The target was an NADPH-dependent FMN reductase from Bacillales.

Target sequence: MRLLGLSGSLTPRSKTYIAVEQALTFAKAYDASVATDLISLRDYKLSFCDGRDPKLYEGDTKQVIQKIENADALIVGTPVYRGSYTGALKNVFDLIPNGALEGKVVGLIATGGTYHHFLAIEHQLKPLFGFFRAHVVPGTVYAHNDHYSDKRLVDPDVIERLRRLGEDVVRLQYAIGGGLAGAEAPPIPRKALKR

Starting nanobody, numbered sequentially along the chain: QVQLVESGGGLVQAGGSLRLSCAASGFTVSKYQMAWYRQAPGKEREWVAAINYKDGTKRYADSVKGRFTISRDNAKNTVYLQMNSLKPEDTAVYYCNVLGPDSSLTIIDYWGQGTQVTVSA

Backbone model:
Amino acid sequence: MRLLGLSGSLTPRSKTYIAVEQALTFAKAYDASVATDLISLRDYKLSFCDGRDPKLYEGDTKQVIQKIENADALIVGTPVYRGSYTGALKNVFDLIPNGALEGKVVGLIATGGTYHHFLAIEHQLKPLFGFFRAHVVPGTVYAHNDHYSDKRLVDPDVIERLRRLGEDVVRLQYAIGGGLAGAEAPPIPRKALKR
Amino acid sequence: QVQLVESGGGLVQAGGSLRLSCAASGFTVSKYQMAWYRQAPGKEREWVAAINYKDGTKRYADSVKGRFTISRDNAKNTVYLQMNSLKPEDTAVYYCNVLGPDSSLTIIDYWGQGTQVTVSA
């Protein structure tokens, strides 16, 4: 299976990137047949979403959309900016087709400097993936600045939680096989709204 | 000290067989994921086979399914790759790998030095 890491930070030496990378490494240590890849949004020049058909984007935007569509599962990480996930990450989810994550498994990671942000960020991320009809693995991992030293994760509890996340993403994906999408959303007649 | 030593490579004609061995020391093979990778000249290293420590599940790359078999001998602390119906495309250096967390919660990732397999037409 293909497991895609997505780091929503644009800063160099990102704590978010480190946490996502660690979870991907644990997933591969659990099952070497897993093909991992990691997108750091810092490395891509994405268009802002302008409402066009997602197939019409080109360049880096097209490449990122295709990598997301081709993945069987994702591990998505974001720093907490002003109590929320980053605008760069939101733009990725505005760019992808509505069906891009349907039935896929997603593990979530957040990073920040304030312990009180954990519940807030989880409440913001889960509905986003609910819209996409994705399966979010229980146990979103929050990594605080105190959990790092010299640009490395050092807190044993956070490292263990990242191990569990990486393994559980792989386990859940194999358990459901990517075909469990739930009930269809009600149709909204967009043509009826245009005159 | 973790050490992995591959052996059993060599020259073989297409359609032939080889058995690779990976002797491990410094850890117990049944407690970690053990895997075989290969690297042909000018290509990236690619995964070939793995055996899972939790349930013993064996997994194979599509290019080798039905031809290769991974196994382990816990008493000898050794992992094997039985390669049958070899093709010229299987020519590569074959590497044994262990991957997993150690007692310090640091991921260990050790590779052997590799053994050359050459399949002649």

None of these binders was made or assayed, and all structures and binding outcomes are computed predictions.

## Variant 1

A50S+P101I+S104Y came out far ahead in the prediction and became the working design. The starting nanobody could not be placed reliably on the target, but this variant could. I101 in CDR3 lay against target F26 and R163, S50 in CDR2 brushed the target's D31–S33 loop, and Y104 found no lasting partner. Isoleucine suits an aromatic neighbor, though the three contributions could not be separated.

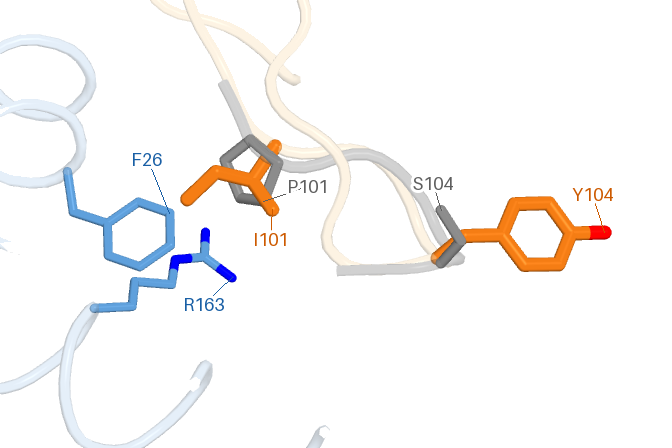
P101I and S104Y near target F26 and R163, with old side chains in gray, new ones in orange and target residues in blue. In every panel, a dashed line is a polar contact in that particular model; the text goes by what most predictions agree on, which may be fewer bonds.

## Variant 2

S50V+R59K fell far behind in the prediction and was discarded. Valine pressed against target A32, which serine had only grazed. K59 kept the arginine's salt bridge to target D31 and hydrogen-bonded to target Y174, while binder Y53 lost its hydrogen bond to target E167. Closer contact at position 50 was not enough to improve the design.

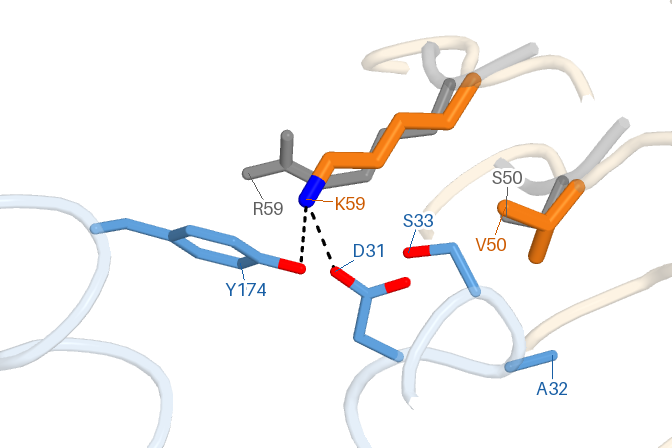
R59K and S50V beside target D31, A32, S33 and Y174.

## Variant 3

With N52I+R59I, the prediction put the binder far behind, and no reliable placement remained. In CDR2, N52 had hydrogen-bonded to the backbone of target Y30, and R59 had paired with target D31. An isoleucine side chain can do neither, which probably explains the loss.

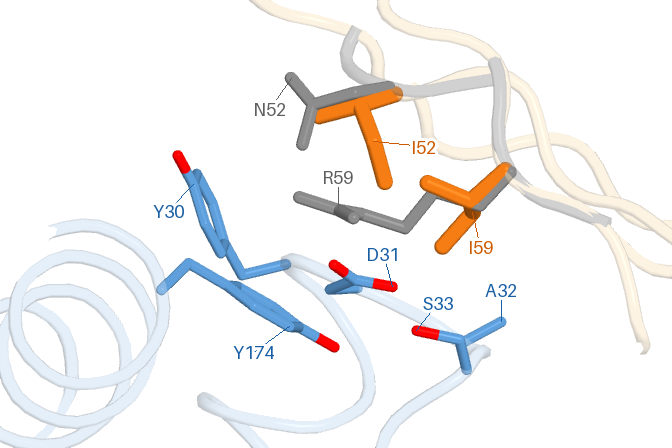
R59I and N52I, overlaid on the earlier pose, with target Y30, D31, A32, S33 and Y174.

## Variant 4

A35G+S50K also came out far behind, with no dependable modelled complex. Binder A35 in CDR1 and S50 had both lightly touched target A32. Lysine may have been too long for this spot, or glycine may have loosened the binder beneath it.

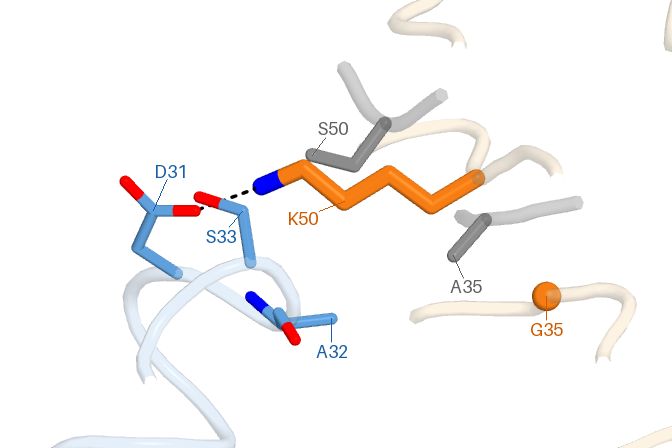
S50K and A35G near target D31, A32 and S33.

## Variant 5

The prediction left A35M+G100Y far behind, its position on the target uncertain. Binder A35 and G100 had sat just within reach of target A32 and A29, respectively. Both replacements added bulk, so crowding was a plausible cause.

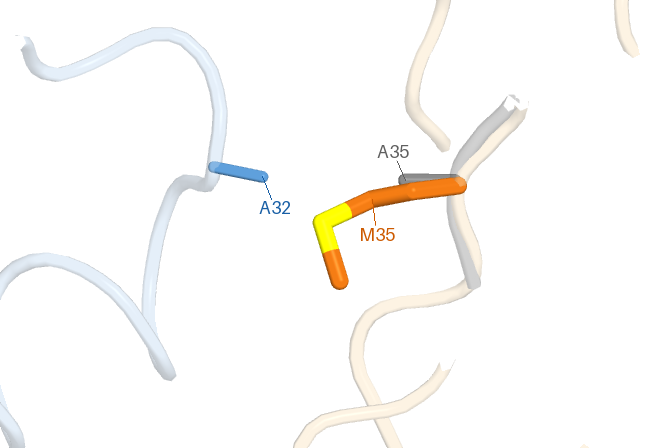
A35M beside target A32.

## Variant 6

K54R+I101V+I107E finished about level in the prediction and was not adopted. R54 in CDR2 preserved the lysine's salt bridge to target E167 and leaned on target Y30, but approached the positive charges of target R163 and R164. V101 retained target F26 without R163, and E107 retained target T25 without F26. Gains and losses may have cancelled.

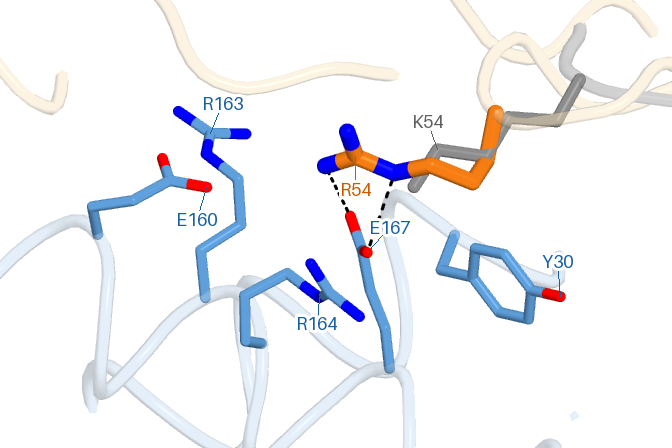
K54R among target Y30, E160, R163, R164 and E167.

## Variant 7

Y104H+T106R+I107A+I108Y, all in CDR3, came out ahead in the prediction and became the working design. H104 grazed target R152, whereas R106 and Y108, like their predecessors, had no consistent partner. A107 only brushed target T25, where isoleucine had rested on both T25 and F26. Binder Q33 traded backbone hydrogen bonds with target K28, A29 and D31 for one with Y30. These contacts did not readily explain the gain.

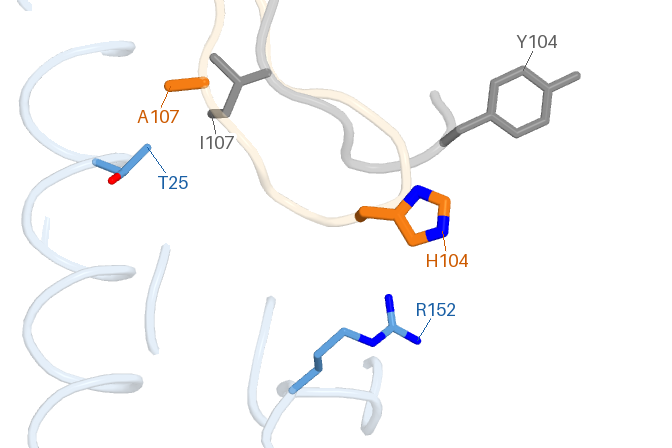
I107A and Y104H near target T25 and R152, with the old binder overlaid on the new pose.

## Variant 8

R59K+L99I moved ahead in the prediction, and both changes were carried forward. K59 held the salt bridge to target D31 but gave up the arginine's contacts with target S33 and Y174. I99 in CDR3 added target T25 to the leucine's contacts with K28 and A29. The binder settled differently, with its Q33 leaving target Y30 to hydrogen-bond to the backbone of K28, A29 and A32.

The branched isoleucine may have fitted this helix better. R59K had also appeared in variant 2, so suspicion for that loss shifted toward S50V, although the backgrounds differed.

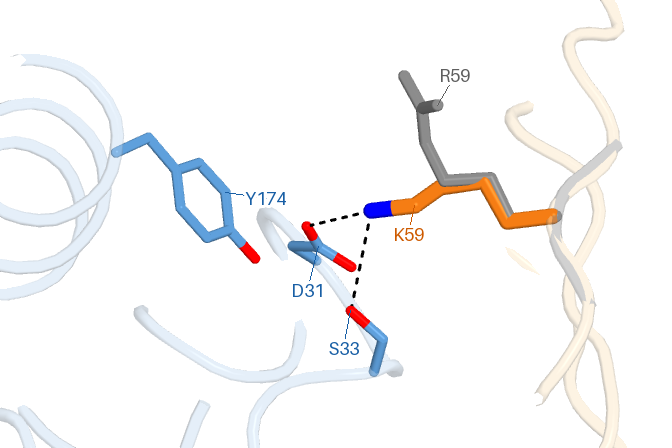
R59K with target D31, S33 and Y174, the old binder overlaid on the new pose.

## Variant 9

A35S+H104G came out far behind in the prediction and could not be placed with confidence. Binder A35 had grazed target A32, and H104 had by now come to brush target V154 and I159. Serine added polarity and glycine removed a side chain, but such light contacts hardly accounted for so large a loss.

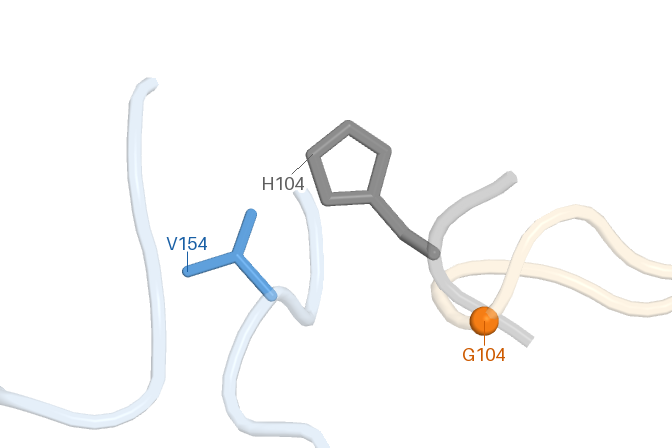
H104G near target V154.

## Variant 10

For H104S+D109N, the predicted result was again far behind the working design. S104 lost the histidine's light contacts, and neutral N109 lost the salt bridge that D109 in CDR3 had made with target K28. Binder R106 also left target R152 and L153. A new hydrogen bond from binder Y37 to K28 did not compensate, suggesting that the charge pair, the histidine or both mattered.

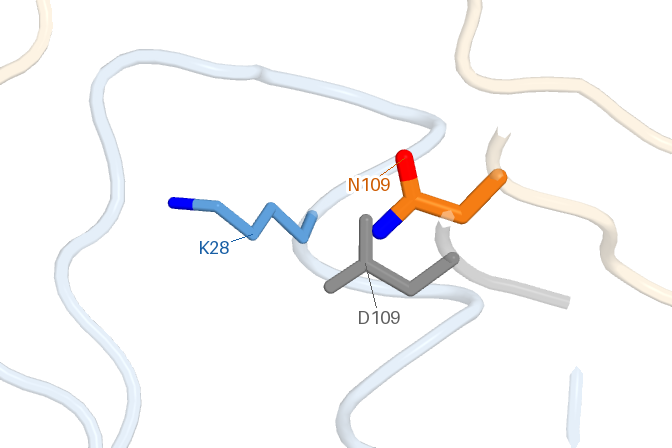
D109N beside target K28.

## Variant 11

S50L+L105V landed far behind in the prediction, without a trustworthy binding position. S50 had skimmed target A32, and L105 in CDR3 had skimmed target F26 and I159. Leucine may have crowded A32, although an effect of valine on the shape of CDR3 could not be excluded.

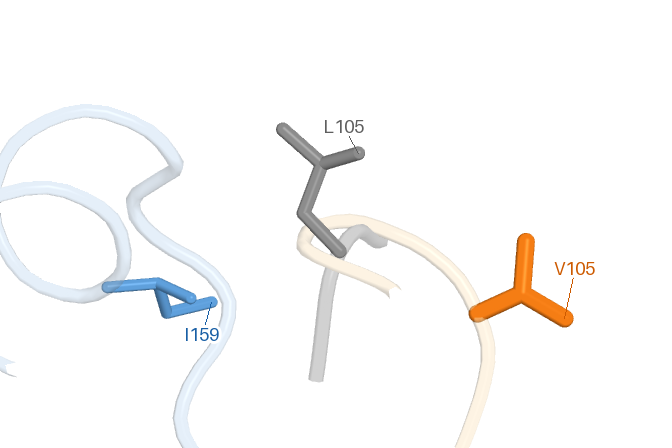
L105V, overlaid on the earlier pose, near target I159.

## Variant 12

The prediction placed S50T+Y108D far behind, and the binding position was again unresolved. Threonine kept the serine's hydroxyl but added a methyl group near target A32. Aspartate replaced a ring that had grazed target T25 and put a second negative charge beside binder D109. Either change could have been responsible.

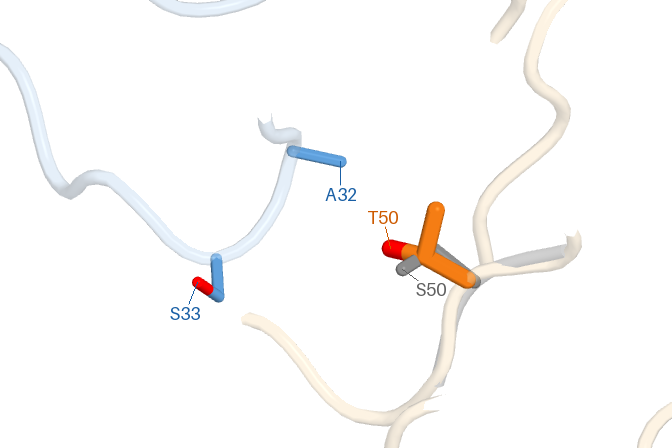
S50T, overlaid on the earlier pose, beside target A32 and S33.

## Variant 13

S50R+Y108G came out far behind in the prediction. R50 reached beyond the serine's light touch on target A32 to form a salt bridge with D31, while G108 lost target T25. The binder moved, its Y37 losing a hydrogen bond to the backbone of target A32 and its I99 leaving T25. The new charge pair, and new bonds from binder N52 and Y53, apparently did not repay the disturbance.

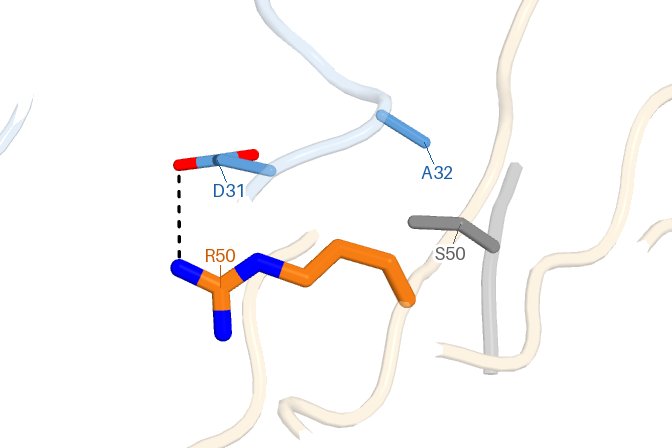
S50R beside target D31 and A32.

## Variant 14

I101L+D109G dropped far behind in the prediction and had no reliable placement. I101 had by then only grazed target F26, and leucine was a chemically mild replacement. Glycine removed the charge that paired with target K28, making it the likelier cause, in keeping with variant 10.

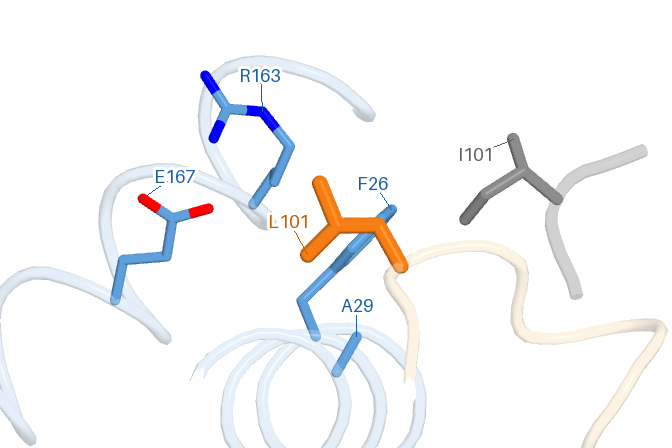
I101L, overlaid on the earlier pose, with target F26, A29, R163 and E167.

## Variant 15

S50Y+I99P+D109Y likewise came out far behind, with no convincing modelled complex. It put a large ring near target A32, replaced the isoleucine lying across target T25, K28 and A29, and removed the salt bridge partner of K28. Any of these could have sufficed.

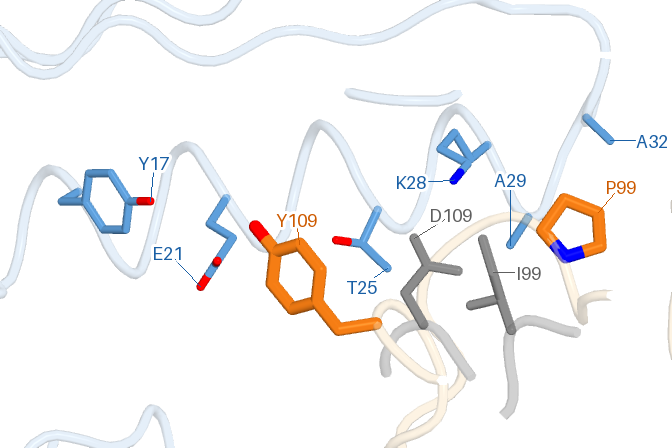
D109Y and I99P, overlaid on the earlier pose, with target Y17, E21, T25, K28, A29 and A32.

## Variant 16

With S50R+N97K+A107M, the binder ended far behind in the prediction and lost its defined position. Besides enlarging residue 50, the variant put a positive charge where binder N97 had brushed target K28, inviting repulsion. A107 had come to rest against target T25 and F26, its backbone hydrogen-bonded to target Q22. Methionine may have upset that fit, though the larger isoleucine had served in an earlier pose.

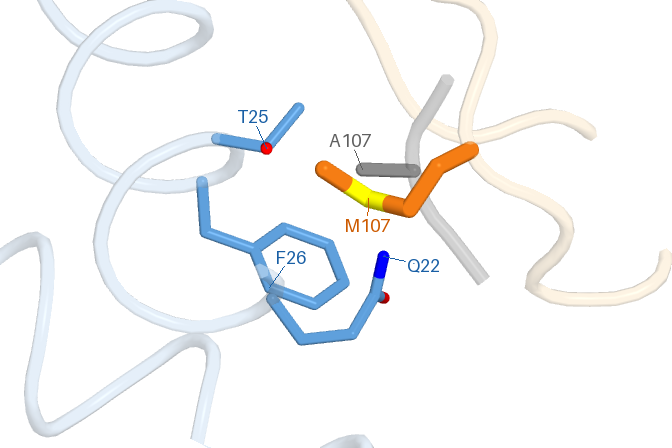
A107M, overlaid on the earlier pose, near target Q22, T25 and F26.

## Variant 17

L105G+Y108H came out ahead in the prediction and was kept. G105 still brushed target F26 and I159, and H108 still brushed target T25, so the contacts offered no clear explanation. Smaller residues may have let CDR3 settle more comfortably.

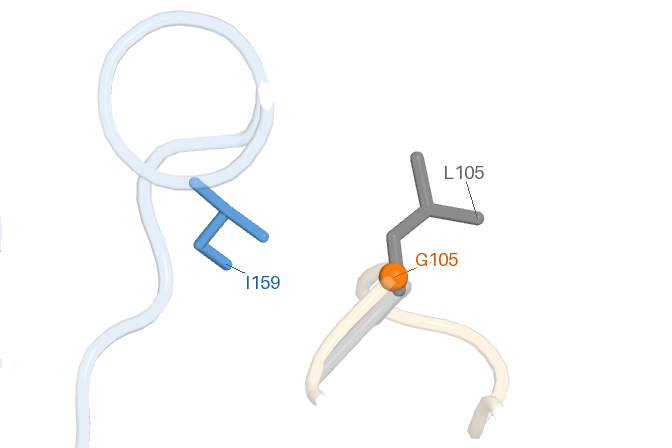
L105G near target I159.

## What the target favors

Variant 17 was the best design overall, far ahead of the start in the prediction and with a confidently modelled interface. It carried A50S, R59K, L99I, P101I, S104H, L105G, T106R, I107A and I108H.

Final sequence: QVQLVESGGGLVQAGGSLRLSCAASGFTVSKYQMAWYRQAPGKEREWVASINYKDGTKKYADSVKGRFTISRDNAKNTVYLQMNSLKPEDTAVYYCNVIGIDSHGRAHDYWGQGTQVTVSA

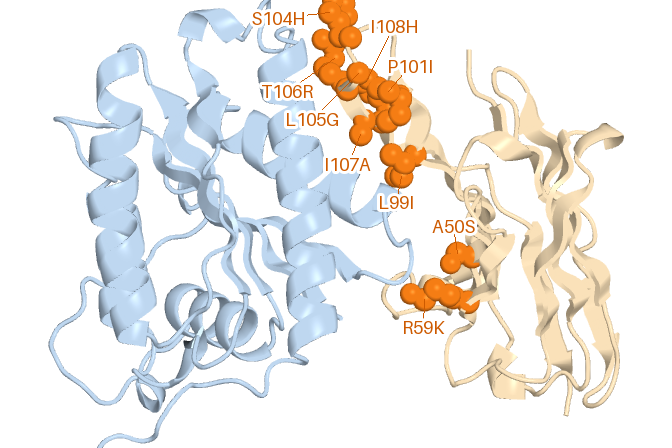
The final complex, with the target in pale blue, the binder in pale orange and side chains that differ from the start as orange spheres.

The predictions favored a binder covering the target's Q22–A29 helical face and the following loop. Two charge pairs anchored it: binder D109 with target K28, and binder K59 with target D31. Between them, binder Q33 hydrogen-bonded to the backbone of target K28, A29 and A32, while the aromatic framework residues Y37 and W47 lay against target K28 and A32–S33, respectively.

Along the helix, the predictions favored a branched hydrophobic side chain at binder position 99 and accommodated a small alanine at 107. Binder H104 rested on target V154, and the long R106 lay along target R152, L153 and I159, hydrogen-bonding to the L153 backbone despite the nearby positive charge of R152.

The predictions argued against enlarging S50 or replacing A35, both of which faced target A32, and against removing the charge at 59 or 109 or the histidine at 104. Every such variant came out far behind, although each carried other changes, so these cautions rest on recurring patterns and not on isolated tests.